Side-chain recognition between a minibinder and a DUF1543 domain-containing protein

The target is a DUF1543 domain-containing protein: MPSLFMVMLGGRHARANTEVHDVVMAVGDTLEEVYPQLKQAWFGEAQGLHIDAWAKLSGVSSQGQNYQIHFTDAAPQPDDLKLYLINLGGYNASEFGELHRYEFVVAPNAVAAKQLGKQFIDRQWQKAHTDRVIDIDDCLAIDCVAGRYIHLIKGDFAETIWENTYLTVV

The starting minibinder is: MSRDPRKGGISEAEEKRLFMEAVDIGLDNPARNLRPGTPQHRRVMEIIAQLSEEAEREIRWLLRKRLRKQ

Computed backbone of the complex, before any changes:
């Protein structure tokens, strides 16, 4: 059963003065298996494309419910629960630039997903002197990855495996 | 580690509630409802006056960002 990969890509772009980054989704059993998908998704120069971080997800927890992530050829029904990626934005007066955190929620629509995303802001209140996320930049529905549709099935799942790293995409 | 002293003399629990109210205002309103002169903007300014300096900076950053979204 393939897993969802969330991958932070880095590299160069002809119009950028500094390294650029993107967060992309892929589907497979192993990180190396998804490399063709990463190359296709990358918007910058092919030379120097690398992985800064990756996560392999068999499922997600949202509002105390565990959901397995399944991939099928069947399009979801309009009322199906959907997987959303919440792009949270953060502020720290002592750090140059906006900070980002990426979290998943399960919701029937984007409005509900945004409301659920506020929980990540509320939970961080007690963490003085840490980078605090307080904005929800995007609620991105993750409906289809590499031509396969995501379906969420209630049930337990293997713990997410993730790593900050530096891997050249060959 | 604890937050900066609160300007309004409110409890930490009260500060959290007011902070989250200001965040909700910023996230749940279009830019036109957040401009100076709106009830939403006035409420956010009232909240900021009671928060720690750190929390005030965070809410002001959020407000600036939301006012620029089209």
């Amino acid at each position: 059963m393939p897993s969802l990969f969330m991958v932070m890509l880095g590299g160069r772009h002809a119009r950028a003065n500094t390294e650029v980054h993107d967060v992309v989704m892929a589907v497979g059993d192993t990180l190396e298996e998804v490399y063709p998908q990463l190359k296709q998704a990358w918007f910058g120069e092919a030379q120097g494309l690398h992985i800064d971080a990756w996560a392999k997800l068999s499922g997600v927890s949202s509002q105390g419910q565990n959901y397995q992530i399944h991939f099928t050829d069947a399009a979801p029904q309009p009322d199906d629960l959907k997987l959303y990626l919440i792009n949270l934005g953060g502020y720290n007066a002592s750090e140059f630039g906006e900070l980002h955190r990426y979290e998943f929620v399960v919701a029937p629509n984007a409005v509900a997903a945004k409301q659920l995303g506020k929980q990540f802001i509320d939970r961080q209140w007690q963490k003085a002197h840490t980078d605090r996320v307080i904005d929800i930049d995007d609620c991105l529905a993750i409906d289809c990855v590499a031509g396969r549709y995501i379906h969420l099935i209630k049930g337990d799942f293997a713990e997410t495996i993730w790593e900050n790293t530096y891997l050249t995409v060959v | 580690m604890s937050r900066d002293p609160r300007k309004g003399g409110i409890s930490e629990a009260e500060e959290k509630r007011l902070f989250m109210e200001a965040v909700d205002i910023g996230l749940d309103n279009p830019a036109r409802n957040l401009r100076p002169g709106t009830p939403q903007h006035r409420r956010v300014m009232e909240i900021i006056a009671q928060l720690s300096e750190e929390a005030e900076r965070e809410i002001r950053w959020l407000l600036r960002k939301r006012l620029r979204k089209q």

Every structure, gain and loss described here is a computational estimate, not a measurement.

The first variant makes the binder swaps Glu12→Trp and Arg57→Tyr. Glu12, in helix 1, grazes target Trp125, while Arg57, in helix 3, rests against target Tyr91. Predicted affinity decreases, and the starting design remains the current lead. The variant cannot be placed reliably on the target, so no contacts explain the loss.

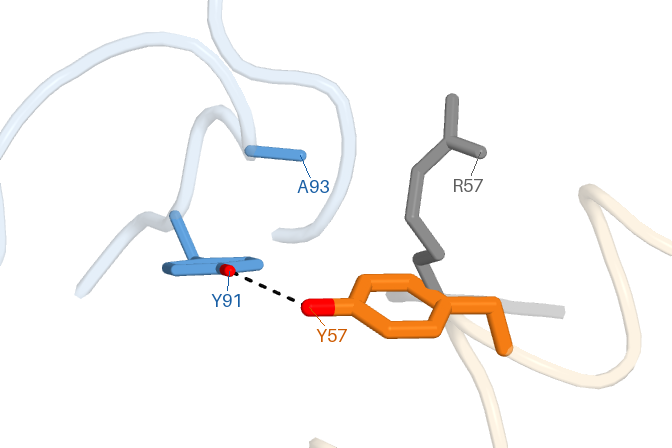
Arg57→Tyr near target Tyr91 and Ala93, with the old side chain gray, the new one orange and target residues blue. The close-ups each come from a single predicted structure, whose polar contacts are dashed; the text goes by what most predictions agree on, which may be fewer bonds.

Leu27→Ile comes with Arg57→Glu, again beside target Tyr91. Leu27, in helix 1, lies against target Lys118, Asp135 and Ile136, and its backbone hydrogen-bonds to Lys114. This variant is expected to be a stronger binder and becomes the current lead. Ile27 keeps the backbone bond and contacts target Lys114 and Ile136, while Glu57 adds a hydrogen bond to target Tyr91. An acid may suit the neighborhood of target Arg132, although either swap could be responsible.

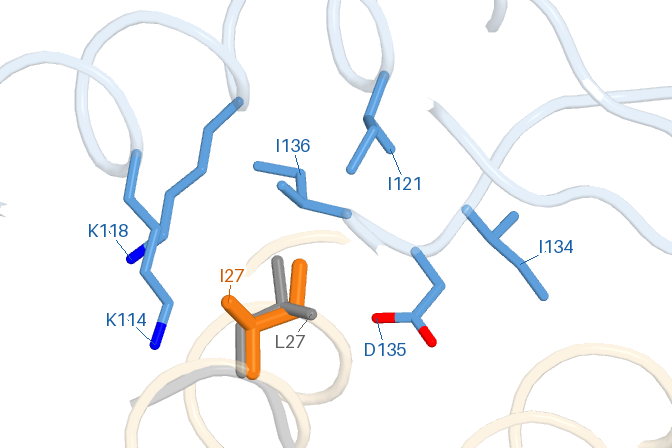
Leu27→Ile among target Lys114, Lys118, Asp135 and Ile136.

Asp28→Arg and Glu54→Asp alter two acids. Asp28 forms a salt bridge with target Lys118 and a hydrogen bond with Gln115; Glu54, in helix 3, hydrogen-bonds to target His129. The pair is predicted to be severely damaging and is dropped. No dependable complex emerges, but arginine would plausibly turn attraction to Lys118 into repulsion.

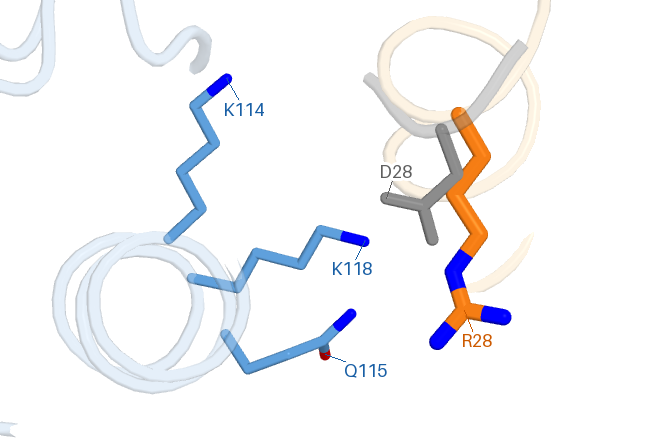
Asp28→Arg beside target Lys114, Gln115 and Lys118.

In helix 1, Lys16→Met accompanies Met20→Phe. Lys16 pairs with target Asp122 and leans on Trp125, while Met20 meets target Ile121 and Asp122. The swaps are expected to hurt and are not kept. The binding geometry is uncertain, though methionine cannot preserve the salt bridge and a rigid ring may fit poorly at position 20.

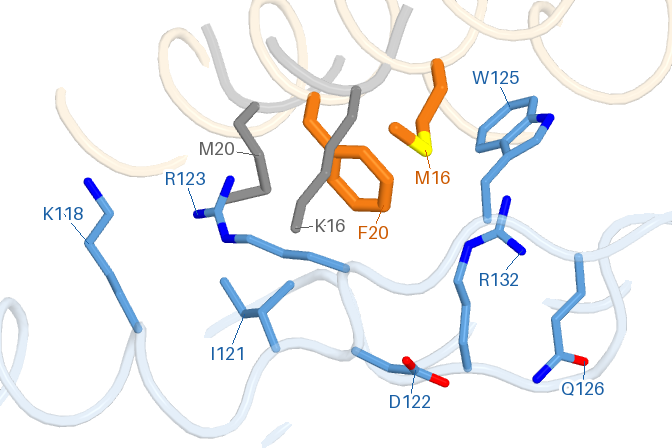
Lys16→Met and Met20→Phe with target Ile121, Asp122 and Trp125.

The next variant combines Glu12→Tyr with Ile27→Gln. Glu12 brushes target Trp125 and Gln126, and Ile27 sits against target Lys114 and Ile136. A weaker binder is expected, so the current lead stands. The model settles on no clear arrangement; a polar amide may be a poor substitute for isoleucine's hydrocarbon surface.

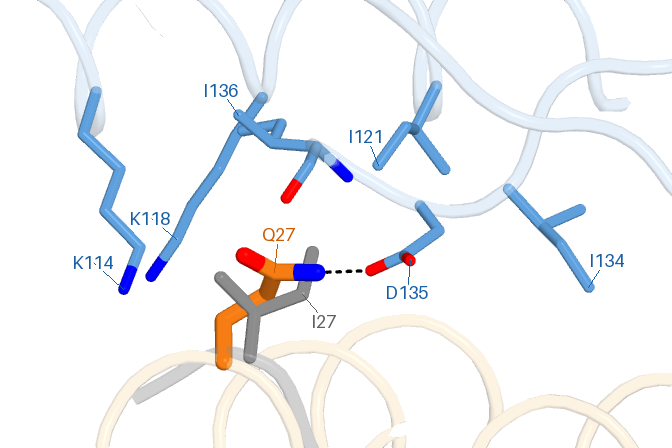
Ile27→Gln near target Lys114, Lys118 and Ile136.

Ala55→Val and Lys65→Arg both lie in helix 3. Ala55 only just reaches target Trp125, whereas Lys65 forms salt bridges with target Glu98, Asp135 and Asp137. Predicted affinity decreases, and both swaps are discarded. There is no trustworthy structure to consult, but the acidic cluster may accommodate lysine's compact charged tip better than arginine's broad one.

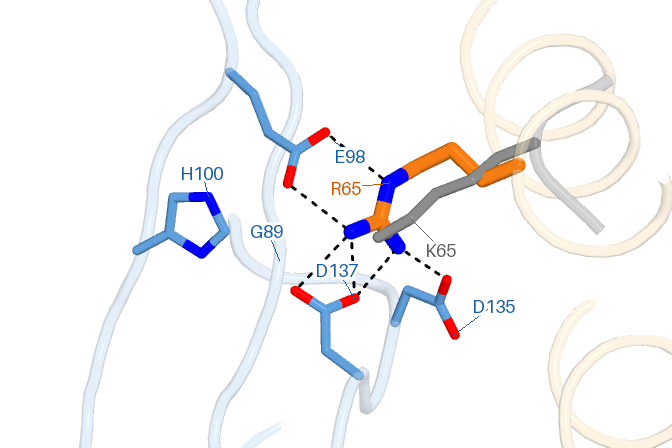
Lys65→Arg facing target Glu98, Asp135 and Asp137.

Glu12→Tyr returns, at the fringe of target Trp125, alongside Glu57→Arg, which replaces the hydrogen-bond partner of target Tyr91. The combination is predicted to be damaging and is set aside. Tyr12 now lies against Trp125, but Arg57 scarcely reaches Tyr91. The lost bond, or a positive charge near target Arg132, may outweigh the added aromatic contact.

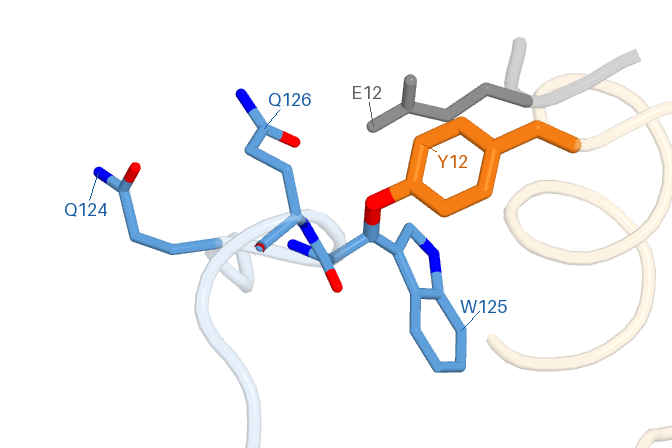
Glu12→Tyr beside target Gln124, Trp125 and Gln126.

Lys16→Arg and Glu58→Met change the salt-bridge partners of target Asp122 and Arg132, respectively. Predicted affinity increases, and both swaps enter the current lead. Arg16 retains the bridge and the contact with target Trp125, and also reaches Gln126. Met58 settles against target Arg132 and Ile134, while binder Glu57 takes over the pairing with Arg132. The design thus seems to gain nonpolar contact without leaving that charge unpartnered.

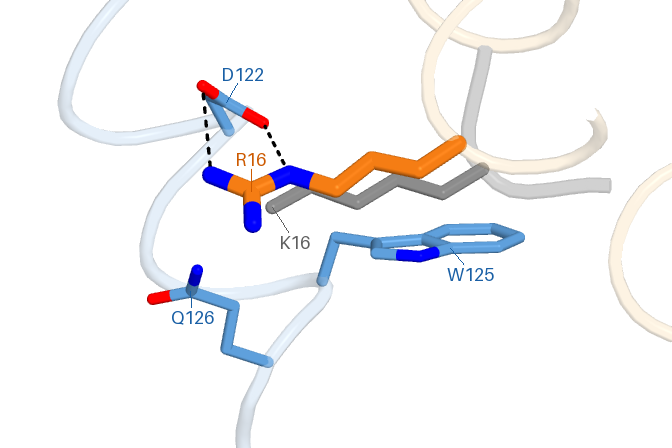
Lys16→Arg with target Asp122, Trp125 and Gln126.

Met58→Glu reverses the swap beside target Arg132 and Ile134, and comes with Arg66→Gln. Arg66, in helix 3, pairs with target Asp135 and hydrogen-bonds to the backbone of Ile136. This variant is expected to be a much weaker binder and is dropped. Glu58 reclaims Arg132 at the expense of binder Glu57, and Gln66 offers only a hydrogen bond to Asp135. Losing arginine's charge and backbone bond probably contributes.

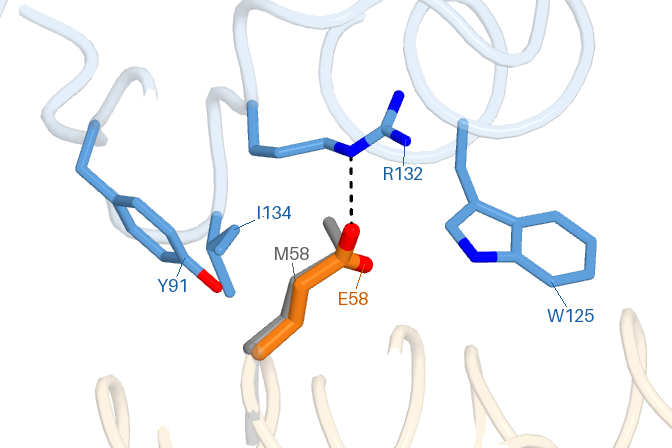
Met58→Glu among target Tyr91, Arg132 and Ile134.

Ile27→Tyr is paired with Glu57→Lys. In the current lead, Ile27 nestles among target Lys114, Lys118, Asp135 and Ile136, and Glu57 bridges to target Arg132. Predicted affinity decreases sharply, and neither swap survives. The binder's placement is unresolved, but crowding by tyrosine and repulsion between Lys57 and Arg132 are both plausible.

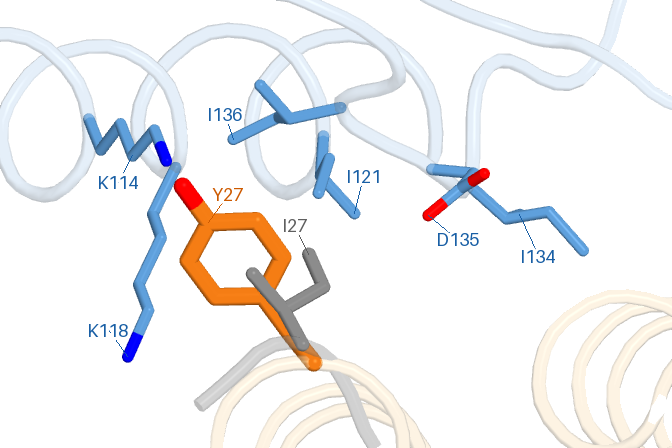
Ile27→Tyr among target Lys114, Lys118, Asp135 and Ile136.

Glu15→Asp and Arg66→Lys both preserve charge. Glu15, in helix 1, rests on target Trp125, and Arg66 holds target Asp135 and the Ile136 backbone. The swaps are expected to hurt greatly and are rejected. Lys66 keeps the salt bridge but not the backbone bond, Asp15 leaves Trp125, and binder Arg16 loses its hold on target Asp122, Trp125 and Gln126. Reach and shape appear to matter as well as charge.

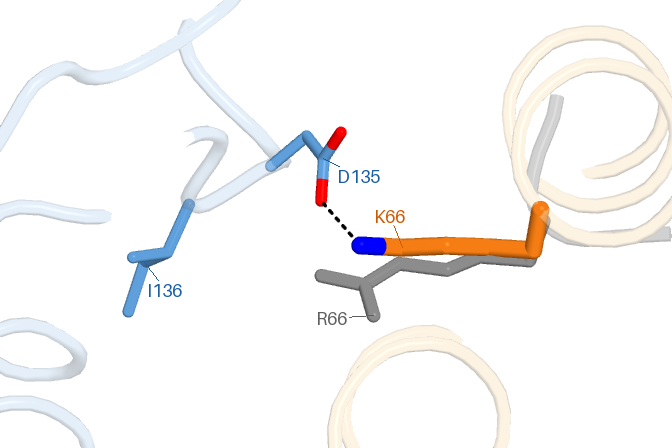
Arg66→Lys beside target Asp135 and Ile136.

Arg3→Asn and Phe19→Gln replace two residues that lie against target Trp125. Arg3, in a loop, also hydrogen-bonds to its backbone. The variant is predicted to be a far weaker binder, leaving the current lead unchanged. No reliable binding mode is found, perhaps because small polar amides cover the indole ring poorly.

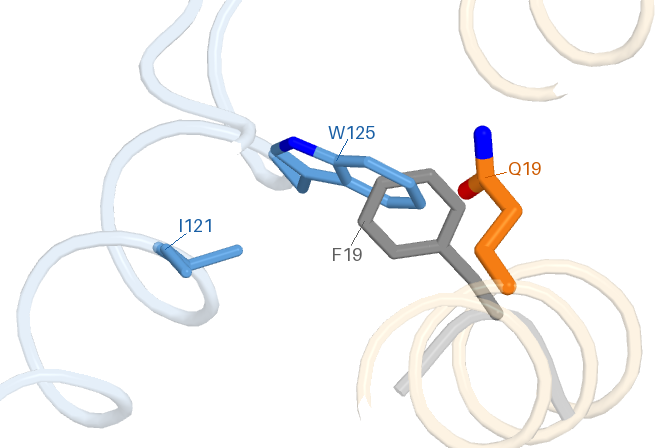
Phe19→Gln near target Ile121 and Trp125.

Ser11→Thr alters a loop residue with no lasting target contact, and Ala55→Thr alters one that now touches target Trp125. The pair is predicted to be advantageous and is carried forward. Thr11 stays off the interface, Thr55 adds a hydrogen bond to Trp125, and binder Phe19 gains contact with target Ile121. The hydroxyl, absent from the valine tried earlier, is a plausible cause, though it is not tested alone.

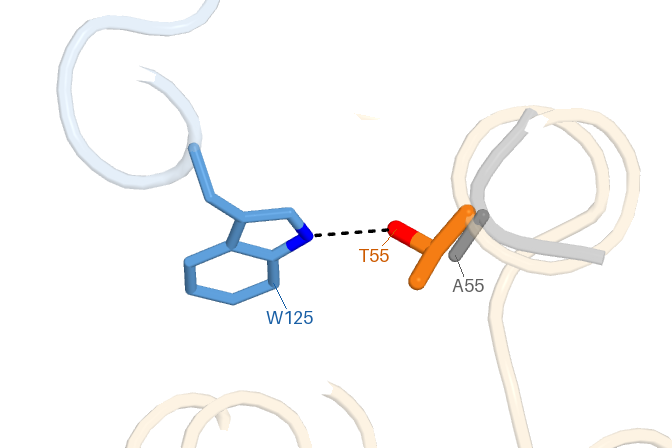
Ala55→Thr beside target Trp125.

Phe19→Ile comes with Glu54→Lys. Phe19 spans target Ile121 and Trp125, while Glu54 now only skims target His129 and Arg132. Predicted affinity decreases steeply, and the current lead is retained. Ile19 touches only Trp125, binder Glu15 loses that ring, and Lys54 finds no steady partner. Isoleucine may lack phenylalanine's reach, and lysine may be unwelcome near Arg132.

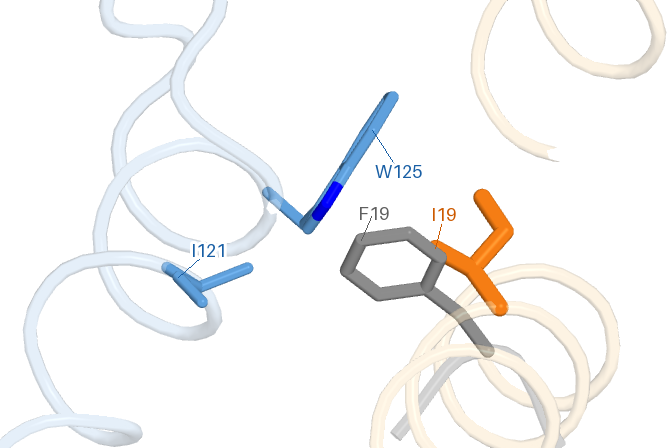
Phe19→Ile with target Ile121 and Trp125.

Asp4→Ser and Arg32→Glu change loop residues that make no persistent contact with the target. The swaps are expected to help and join the current lead. Neither new residue engages the target, so the contacts do not explain the gain.

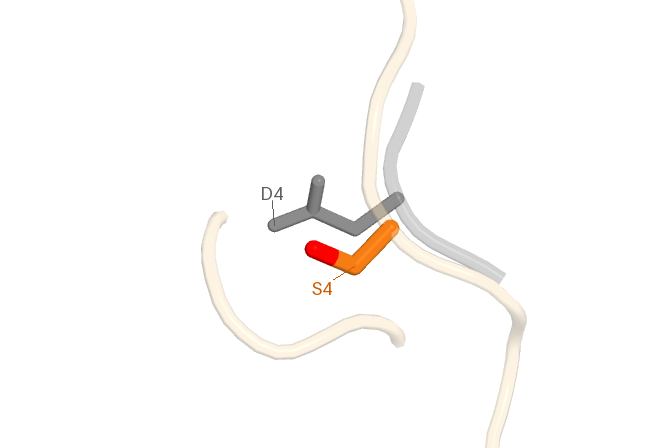
Asp4→Ser, with no target residue close enough to draw.

Arg3→Ile and Thr55→Phe replace residues that each touch and hydrogen-bond to target Trp125. Together they are predicted to be highly damaging and are not adopted. Ile3 lies against target His129 instead, and Phe55 stays on Trp125 without the bond. Added hydrophobic surface apparently fails to repay the lost polar interactions.

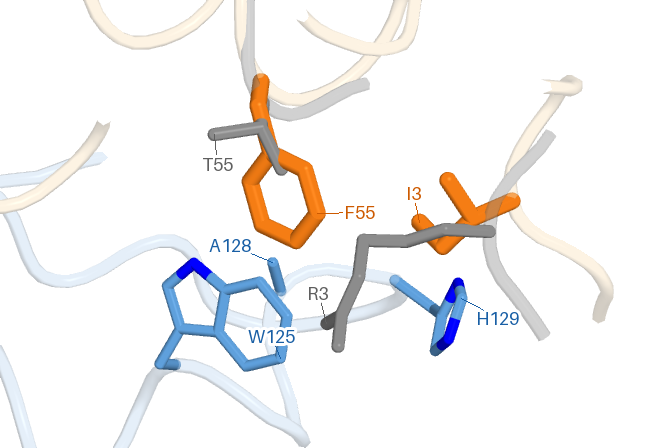
Arg3→Ile and Thr55→Phe near target Trp125, Ala128 and His129.

Phe19→Asp is combined with Arg66→Lys. Phe19 covers target Ile121 and Trp125, while Arg66 engages target Asp135 and the Ile136 backbone. A much weaker binder is expected, and the current lead stands. The modelled complex is too uncertain to read, but a charge against nonpolar side chains is probably costly, and lysine may again miss the backbone bond.

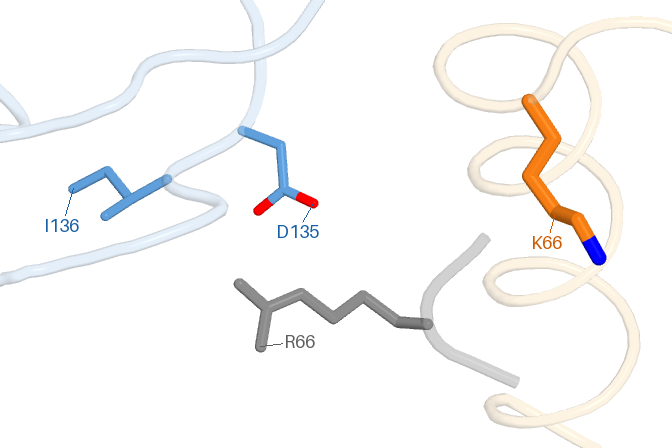
Arg66→Lys near target Asp135 and Ile136, with the variant superimposed on the earlier design's pose.

The best design overall carries Asp4→Ser, Ser11→Thr, Lys16→Arg, Leu27→Ile, Arg32→Glu, Ala55→Thr, Arg57→Glu and Glu58→Met. It is expected to be a much stronger binder than the starting design, and its interface is modelled with confidence.

Its sequence is: MSRSPRKGGITEAEERRLFMEAVDIGIDNPAENLRPGTPQHRRVMEIIAQLSEETEEMIRWLLRKRLRKQ

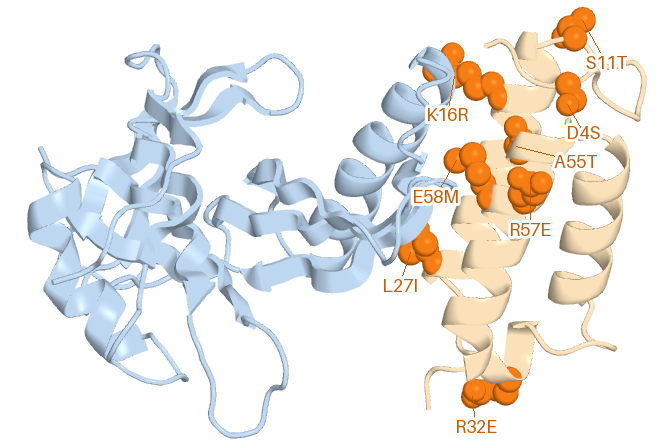
The final complex, with the target pale blue, the binder pale orange and side chains that differ from the start as orange spheres.

Against the target's helical face, the predictions favor surrounding Trp125 with both nonpolar contact and hydrogen bonds. The binder does this with an aromatic Phe19, the long side chains of Glu15 and Arg16, and hydrogen bonds from Arg3 and Thr55. Nonpolar Met20 and Val23 cover target Ile121, and a medium-sized aliphatic residue suits position 27. Charges are matched, with Arg16 facing target Asp122, and Asp24 and Asp28 facing target Lys118.

Along the target's strands, the predictions favor an acid at binder position 57 for target Arg132, nonpolar Met58 and Leu62 over target Ile134, and Trp61, never varied here, across target Gly89, Gly90 and Tyr91. Binder Lys65 meets the acidic cluster, and Arg66 supplies both a salt bridge and a backbone hydrogen bond. Because the swaps come in pairs, individual preferences remain inferences. With that caution, the predictions disfavor positive charge at binder positions 28, 54 and 57, smaller or polar residues at 19, bulky rings at 27 and 55, and even charge-preserving replacements of Lys65 or Arg66.